# Fitting a nanobody to a DUF1918 domain

The site on this target, a DUF1918 domain-containing protein from Actinomycetes, poses a mixed chemical problem. Its strands and loops carry aliphatic and aromatic side chains among charged residues and polar backbone groups. A binder has to cover the greasy surfaces while offering hydrogen bonds to the polar atoms it takes out of water.

Target sequence: MAAKFRTKDGHTVRFGSTVWGVNRQGPFVLVKPDSAPRGWVHVVSLDGSEVRLHAPQDITLYYLLNRS

Starting nanobody (VHH): QVQLQESGGGLVQAGGSLRLSCAVSGSFISPVIMGWYRQAPGKQREFVASINQDGVELYRDSVKGRFTISRDNAKNTVYLQMNSLKPEDTAVYYCNALIINLSPSGVSRSYWGQGTQVTVSS

In silico complex, binder last:
């Protein structure tokens, strides 16, 4: 099954979902990395300027489904 | 094979409007991000606008309020409505689409169109 991630605000998201970073960052889309340990994820900014590599727990620590 | 086809470019007077279209063919997966970039002669390509599957929009500051991005998910097509055009908007406009692959071995890819010329005369 496809990987799932838990956001800081308690929602389940998956590859293709849009999330926002804490401190009004984003928006980002979750993308499966080409080469990374299983369960790791890229967050890709909508303008393509930024790609961050994260372990799954980083999604819980730093990303929200609902923009606050 | 995935192909992006831009249309709607042309010559227009300053203050005029154009609507660009970009259709994605060859993918049954809807792109997670579609967007527009532009490149003027002698300059680096720059971001103009993007939109995700949920309709979240992002704009370059210099086009906010003048350009509007939208998408038709049923047609896998993105549009850029360009109003109040200025000579500074003259560039080749490129469509971009990010398509993710959900399979364990699959590769997500960003695809580019060939570009459409927009020329704004004073």
């Amino acid at each position: 099954m496809a990987a799932k991630f838990r956001t800081k605000d308690g929602h389940t998201v998956r590859f293709g979902s849009t999330v926002w970073g804490v401190n009004r960052q984003g928006p980002f889309v979750l993308v499966k990395p080409d080469s990374a340990p299983r369960g790791w994820v890229h967050v890709v900014s909508l303008d393509g300027s930024e790609v961050r590599l994260h372990a799954p727990q980083d999604i819980t620590l730093y990303y929200l489904l609902n923009r606050s | 094979q995935v192909q992006l086809q831009e249309s709607g470019g042309g010559l227009v007077q300053a203050g005029g409007s154009l609507r660009l279209s970009c259709a994605v063919s060859g993918s049954f997966i809807s792109p997670v991000i579609m967007g527009w970039y532009r490149q003027a002669p002698g300059k680096q390509r720059e971001f103009v606008a993007s939109i995700n599957q949920d309709g979240v929009e992002l704009y370059r500051d210099s086009v906010k309020g003048r350009f509007t991005i939208s998408r038709d998910n049923a047609k896998n097509t993105v549009y850029l409505q360009m109003n109040s055009l200025k000579p500074e908007d003259t560039a080749v406009y490129y469509c971009n689409a990010l398509i993710i692959n959900l399979s364990p071995s699959g590769v997500s890819r960003s695809y580019w169109g060939q570009g459409t010329q927009v020329t704004v005369s004073s």

Every structure and every change in binding here comes from a model's assessment of the interface, computed rather than measured. Numbering runs sequentially along each chain, without an antibody scheme.

In the starting complex, the binder's CDR1 residues Val32 and Ile33 rest on target Val29, and Ile33 also meets target Leu46. CDR2 surrounds that leucine with Asn52, Val56 and Leu58, while Ser50 hydrogen bonds to its backbone. Framework residues Tyr37 and Phe47 engage target Asp47. In CDR3, Ile100 lies against target Phe15 and Val31, Pro104 makes a backbone hydrogen bond to target Lys32, and Val107 touches target Asp34.

## 1. I33V and S108R

The model suggests that I33V with S108R leaves the binder holding the target less tightly than the starting design does. Binder Ile33 covers target Val29 and Leu46, while Ser108 in CDR3 only grazes target Val31, Lys32 and Asp34. The mutant cannot be placed reliably, so lost hydrophobic bulk and a crowding arginine both remain possible causes. Neither edit is kept.

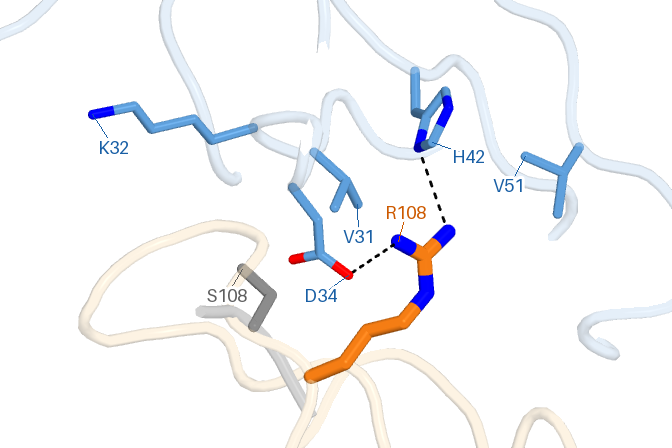
S108R near target Val31, Lys32 and Asp34, with the old side chain gray, the new one orange and target residues blue. Each close-up shows one of several predicted models, with close polar atoms joined by dashes; some don't hold up in repeat predictions, and the text doesn't count them.

## 2. S50N and N101V

S50N and N101V on the binder: predicted binding is down against the best design so far, still the starting sequence. Binder Ser50 hydrogen bonds to the backbone of target Leu46, whereas Asn101 in CDR3 hardly reaches target Lys32. No trustworthy arrangement emerges for the mutant. An amide may fit poorly where a small hydroxyl meets the backbone, but the two edits cannot be separated.

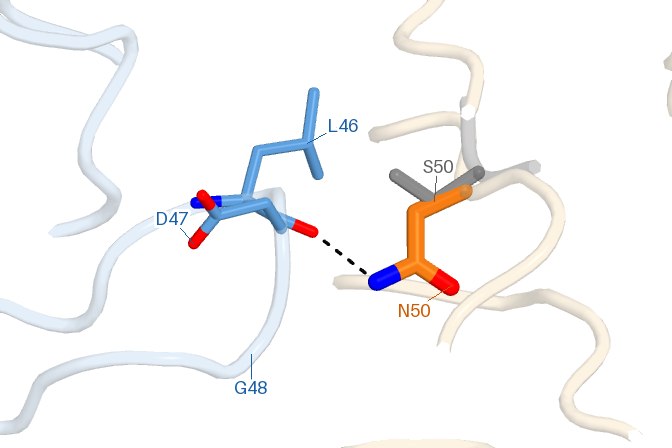
S50N beside target Leu46, Asp47 and Gly48.

## 3. L58I and S103G

Against the target, the L58I and S103G mutant is predicted to perform on par with the best design so far. Binder Ile58 keeps leucine's contacts with target Leu46 and Asp47 and adds Pro27. In CDR3, Gly103 gives up a faint touch on target Lys32. Exchanging one aliphatic shape for another seems tolerated here, and the starting design stays.

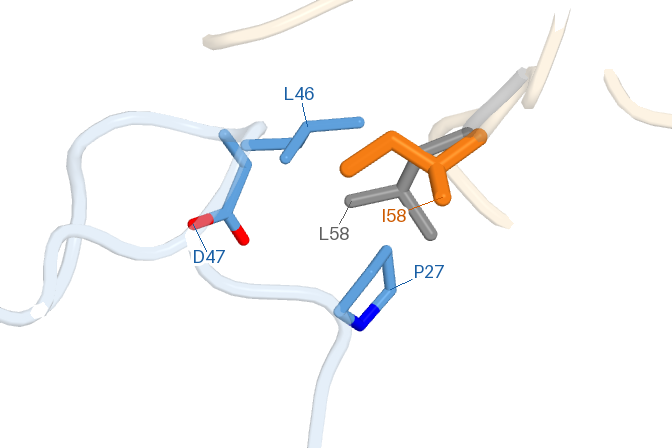
L58I with target Pro27, Leu46 and Asp47.

## 4. V107D and S110Y

For V107D with S110Y, both in CDR3, predicted binding to the target is much higher. Binder Val107 lay against target Asp34, but Asp107 has no lasting contact. Tyr110 brushes target Val44 and Gly48, where serine had no steady partner. The backbone hydrogen bond to target Lys32 passes from binder Pro104 to Ser105, and binder Ser108 settles on target Val31.

The new side chains touch too little to explain so large a gain directly, which suggests a better seating of the whole loop. Both edits are carried forward.

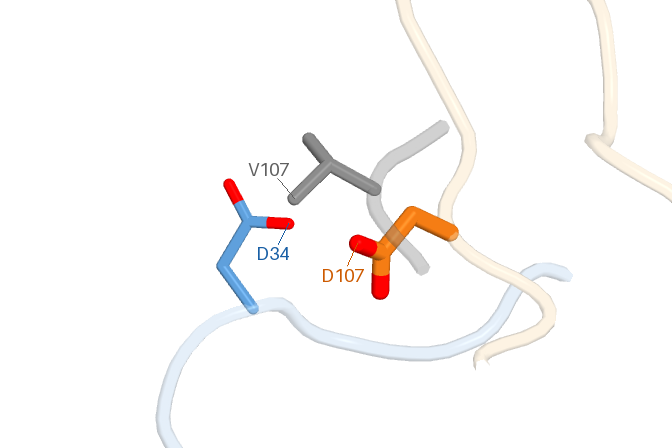
V107D beside target Asp34.

## 5. V32P and N52L

V32P with N52L is expected to leave the binder gripping far less tightly than the best design so far. The edits remove the binder valine resting on target Val29 and the amide that hydrogen bonds to target Thr18, and the model finds no convincing complex. Leucine cannot replace that bond and proline may distort CDR1, so either could be responsible. Both are dropped.

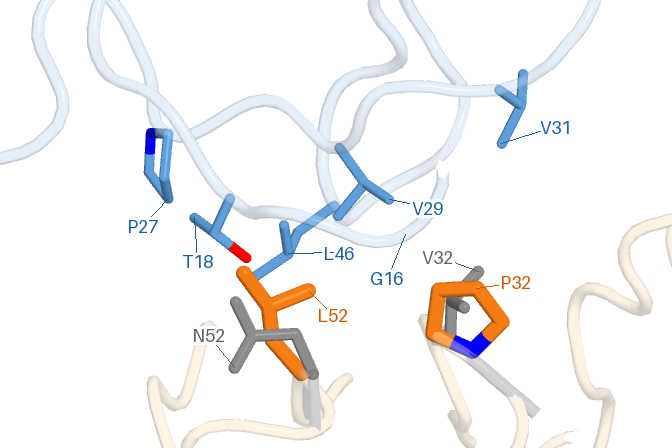
N52L and V32P, laid onto the earlier design's pose, near target Thr18, Val29 and Leu46.

## 6. I100L and Y110R

I100L and Y110R on the binder: computed binding falls far below the best design so far, which stands. Binder Ile100 sits against target Phe15 and Val31, and Tyr110 skims target Val44 and Gly48. The mutant's placement is uncertain. Leucine preserves hydrophobicity but moves the branch point, so shape may matter, although the new charge at binder position 110 could also be the cause.

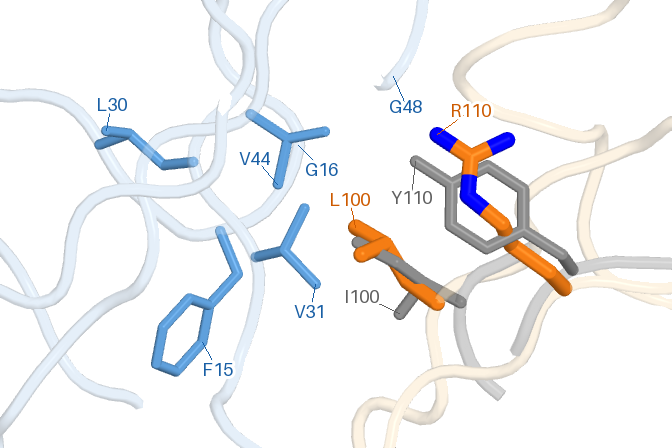
I100L and Y110R with target Phe15, Val31, Val44 and Gly48.

## 7. D54T, I100V and S105W

The D54T, I100V and S105W mutant performs far worse in the prediction than the best design so far and is set aside. Beforehand, binder Asp54 grazes target Thr18, and binder Ser105 bonds through its backbone to target Lys32. Valine may be too short to cover target Phe15 and Val31 as isoleucine does, but with three edits and no dependable structure, this is conjecture.

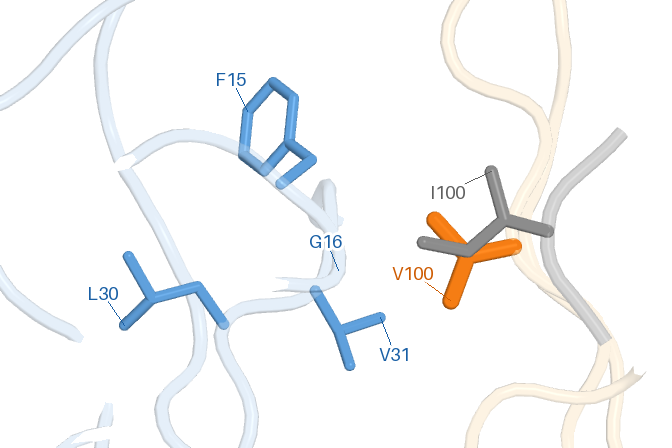
I100V near target Phe15, Gly16, Leu30 and Val31.

## 8. D54L and I100W

For D54L with I100W, modelled binding is much lower, and neither edit is kept. The binder has no well-defined position on the target. Tryptophan may overfill the space that binder Ile100 occupies by target Phe15 and Val31, while Leu54 brings a greasy group near the hydroxyl of target Thr18.

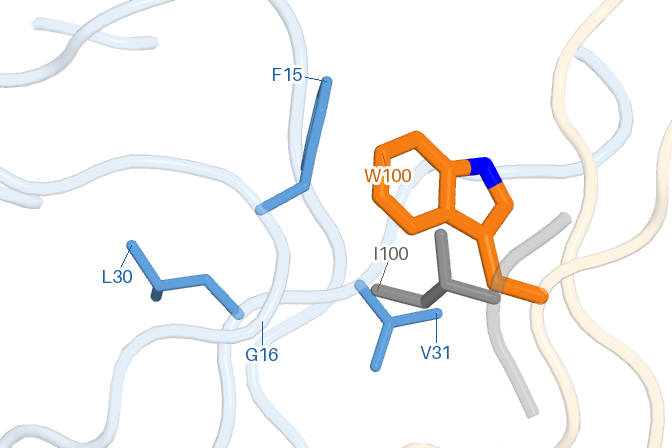
I100W near target Phe15, Gly16, Leu30 and Val31.

## 9. V32L and S105W

By the model's estimate, V32L with S105W leaves the binder less tightly attached, so the best design so far stays. Binder Leu32 contacts target Val31, where valine contacted Val29. Binder Trp105 only brushes target Lys32, without the backbone hydrogen bond. Binder Ile100 and Ser108 also lose their packing, despite new CDR2 contacts with target Val29 and Pro27. The larger side chains plausibly displace CDR3 from its hydrophobic patch.

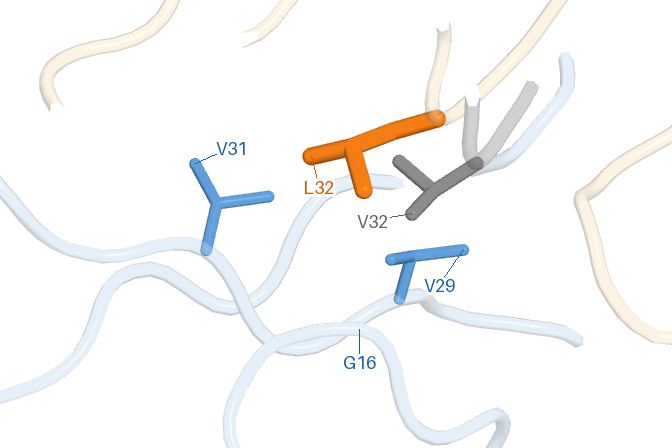
V32L with target Gly16, Val29 and Val31.

## 10. N52S, L58K and L98V

N52S, L58K and L98V on the binder: predicted binding is flat against the best design so far, and the edits are not adopted. Binder Ser52 preserves the hydrogen bond to target Thr18. Lys58 still lies along target Leu46 and Asp47, presumably using its aliphatic stem. In CDR3, Val98 retains a light touch on target Val31 but loses Val44. Added CDR2 contacts with target Thr18 and Leu46 may offset the loss of those made by binder Ser105 and Ser108.

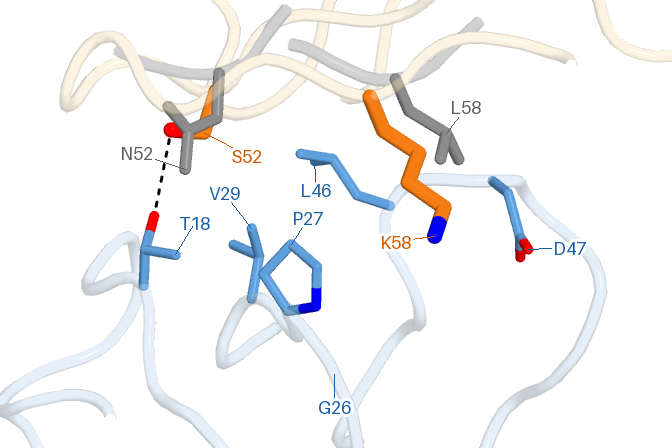
L58K and N52S with target Thr18, Leu46 and Asp47.

## 11. S50N and L58Q

Against the target, the S50N and L58Q mutant is computed to perform far worse than the best design so far. Both binder positions normally engage the target loop carrying Leu46 and Asp47, and the mutant yields no credible complex. S50N has now appeared in two losses, which casts suspicion on it, though a polar Gln58 may also cover that loop poorly. Both edits are discarded.

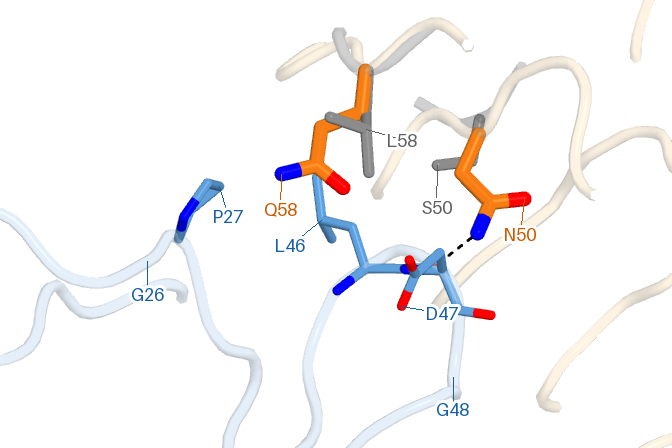
L58Q and S50N beside target Pro27, Leu46 and Asp47.

## 12. Q53N, V56F and P104G

For Q53N, V56F and P104G together, predicted binding is much higher. In CDR2, Gln53 scarcely reached target Gly16, whereas the shorter Asn53 hydrogen bonds to its backbone. Binder Val56 leaned on target Leu46, and Phe56 instead spreads across Thr18, Trp20 and Pro27. In CDR3, Gly104 loses proline's marginal contact with target Met1.

An aromatic ring suits tryptophan and proline surfaces, so the new packing and the new bond are both plausible contributors, though neither is isolated. All three edits join the best design so far.

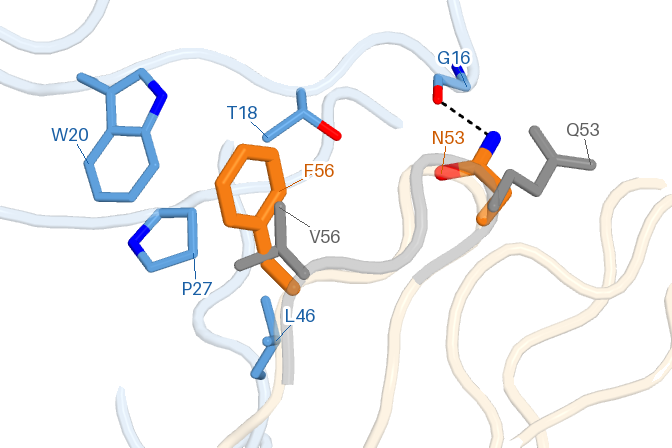
V56F and Q53N with target Gly16, Thr18, Trp20 and Pro27.

## 13. I33P, S50E and L98M

I33P, S50E and L98M are predicted to leave the binder holding far less tightly, and none is retained. With no reliable structure, only the old contacts offer clues. Proline replaces the binder isoleucine covering target Val29 and Leu46, and Glu50 puts a negative charge near target Asp47 in place of a hydrogen-bonding hydroxyl. Binder Leu98 had only glancing contact with target Val31 and Val44.

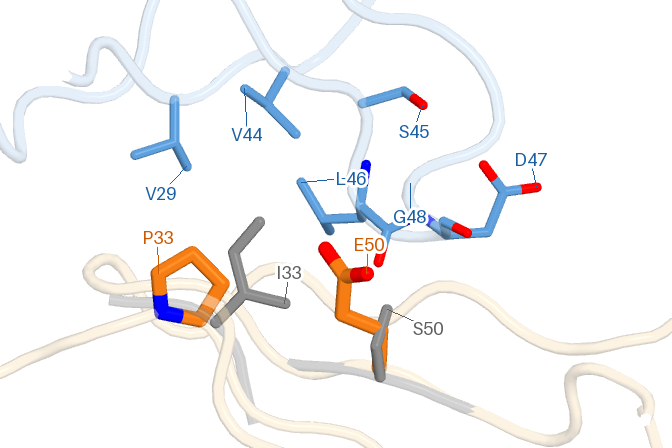
S50E and I33P, laid onto the earlier design's pose, near target Val29, Leu46 and Asp47.

## 14. I33E, F56W and Y110L

I33E, F56W and Y110L on the binder: expected binding is sharply down against the best design so far, which is unchanged. The model cannot settle the mutant on the target. Burying binder Glu33 against target Val29 and Leu46 would probably be costly. Trp56 might also outgrow phenylalanine's seat by target Trp20, and Leu110 removes the ring near target Val44.

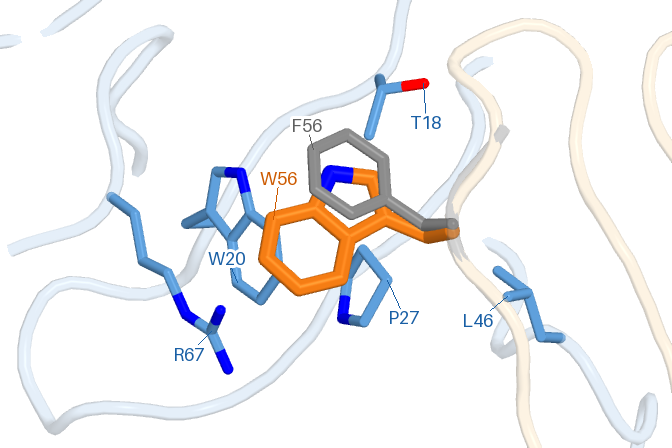
F56W, laid onto the earlier design's pose, near target Thr18, Trp20 and Pro27.

## 15. F56T, E57F and S105D

The F56T, E57F and S105D mutant performs worse in the model than the best design so far and is not kept. Binder Thr56 holds target Thr18 and Pro27 but loses Trp20. Phe57, like the glutamate before it, merely skims target Leu46, so a ring one position along appears to be no substitute. Binder Asp105 lacks the hydrogen bond to target Lys32. Elsewhere, binder Val32 and Asn52 lose packing, and the bond to target Gly16 shifts from Asn53 to Asn52.

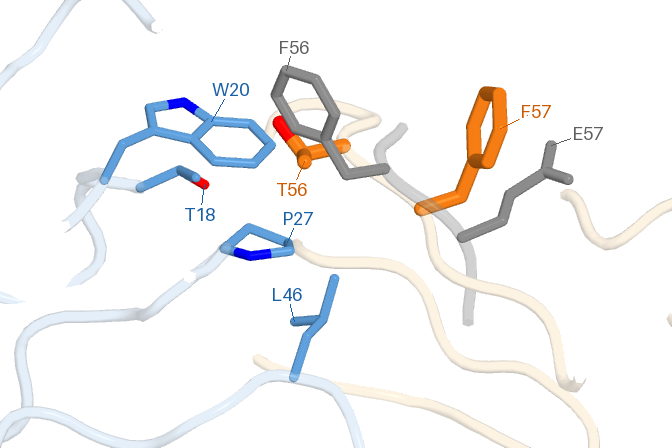
F56T and E57F with target Thr18, Trp20, Pro27 and Leu46.

## 16. I33L, E57W and I100M

For I33L, E57W and I100M, computed binding is much lower, and the edits are dropped. Binder Leu33 keeps target Leu46 but loses Val29, while Met100 keeps target Phe15 but trades Val31 for Gly16. Trp57 barely reaches target Leu46. Both isoleucine replacements remain hydrophobic yet let go of a valine on the target strand, which suggests that shape matters as well as greasiness.

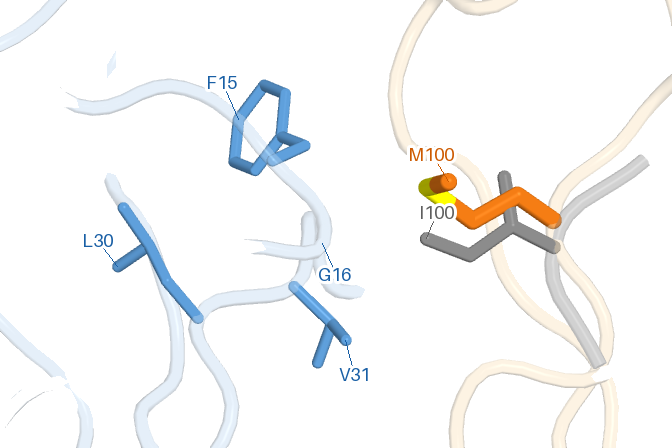
I100M with target Phe15, Gly16, Leu30 and Val31.

## 17. N101M and G106L

According to the prediction, N101M with G106L leaves the binder attached about as tightly as the best design so far. Binder position 101 has no persistent contact before or after. Leu106 meets target Phe15, whereas glycine lightly touched Lys32. The added hydrophobic contact brings no evident net benefit, and neither edit is carried forward.

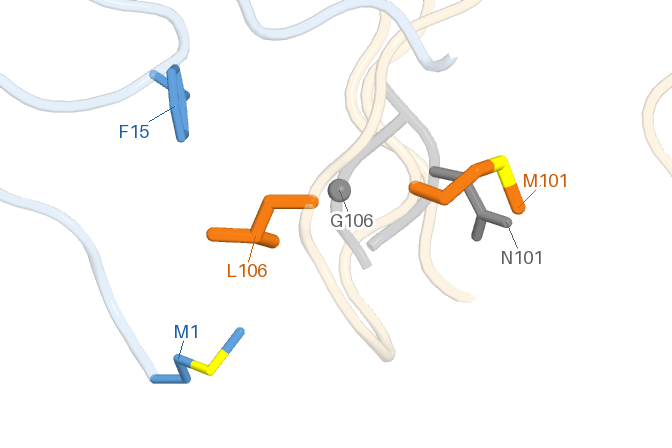
G106L and N101M with target Met1 and Phe15.

## 18. S50T and I100R

S50T and I100R on the binder: modelled binding is far below the best design so far, and both are rejected. No clear binding arrangement remains. Arginine brings a charge to the nonpolar patch of target Phe15 and Val31. Threonine retains a hydroxyl, but its extra methyl may crowd the backbone of target Leu46.

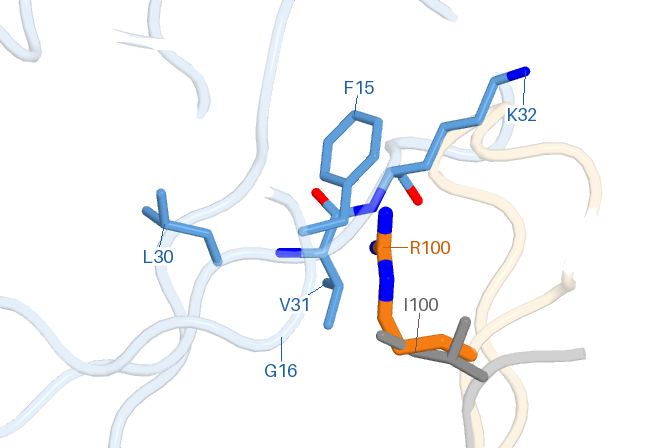
I100R, laid onto the earlier design's pose, near target Phe15, Val31 and Lys32.

## The final design

The best design overall is mutant 12, which carries Q53N, V56F, P104G, V107D and S110Y. Its interface is modelled with confidence, and it is predicted to bind far better than the start.

Final sequence: QVQLQESGGGLVQAGGSLRLSCAVSGSFISPVIMGWYRQAPGKQREFVASINNDGFELYRDSVKGRFTISRDNAKNTVYLQMNSLKPEDTAVYYCNALIINLSGSGDSRYYWGQGTQVTVSS

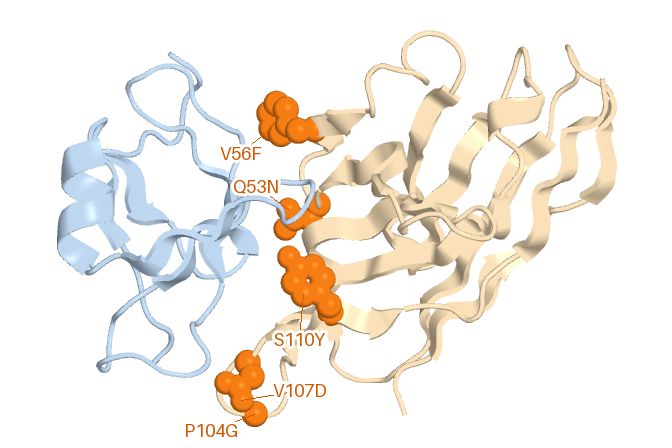
The whole final complex, with the target pale blue, the binder pale orange and side chains that differ from the start as orange spheres.

## What this target wants

Every mutant combines edits, so preferences at single positions are inferences. The predictions favor isoleucine at binder position 33, on target Val29 and Leu46, and at position 100, on target Phe15 and Val31. They also favor binder Val32 on target Val29 and a small Ser50 bonded to the backbone of target Leu46. Every mutant altering one of these four fares worse, even with conservative replacements. Binder Tyr37 and Phe47 hold target Asp47 but are untested.

In CDR2, the predictions favor Phe56 across target Thr18, Trp20 and Pro27, together with Asn53 reaching the backbone of target Gly16. Binder position 52 appears to suit a small hydrogen-bonding partner for target Thr18, either asparagine or serine. Position 58 accepts the aliphatic surface of leucine, isoleucine or lysine. In CDR3, Asp107 and Tyr110 are favored as a pair, perhaps for seating the loop against target Val31 and Lys32.

The predictions argue against proline at binder positions 32 and 33, and against charge or extra bulk at 33, 50 and 100. They give no support to large aromatics at 57 or 105, where the rings hardly meet the target.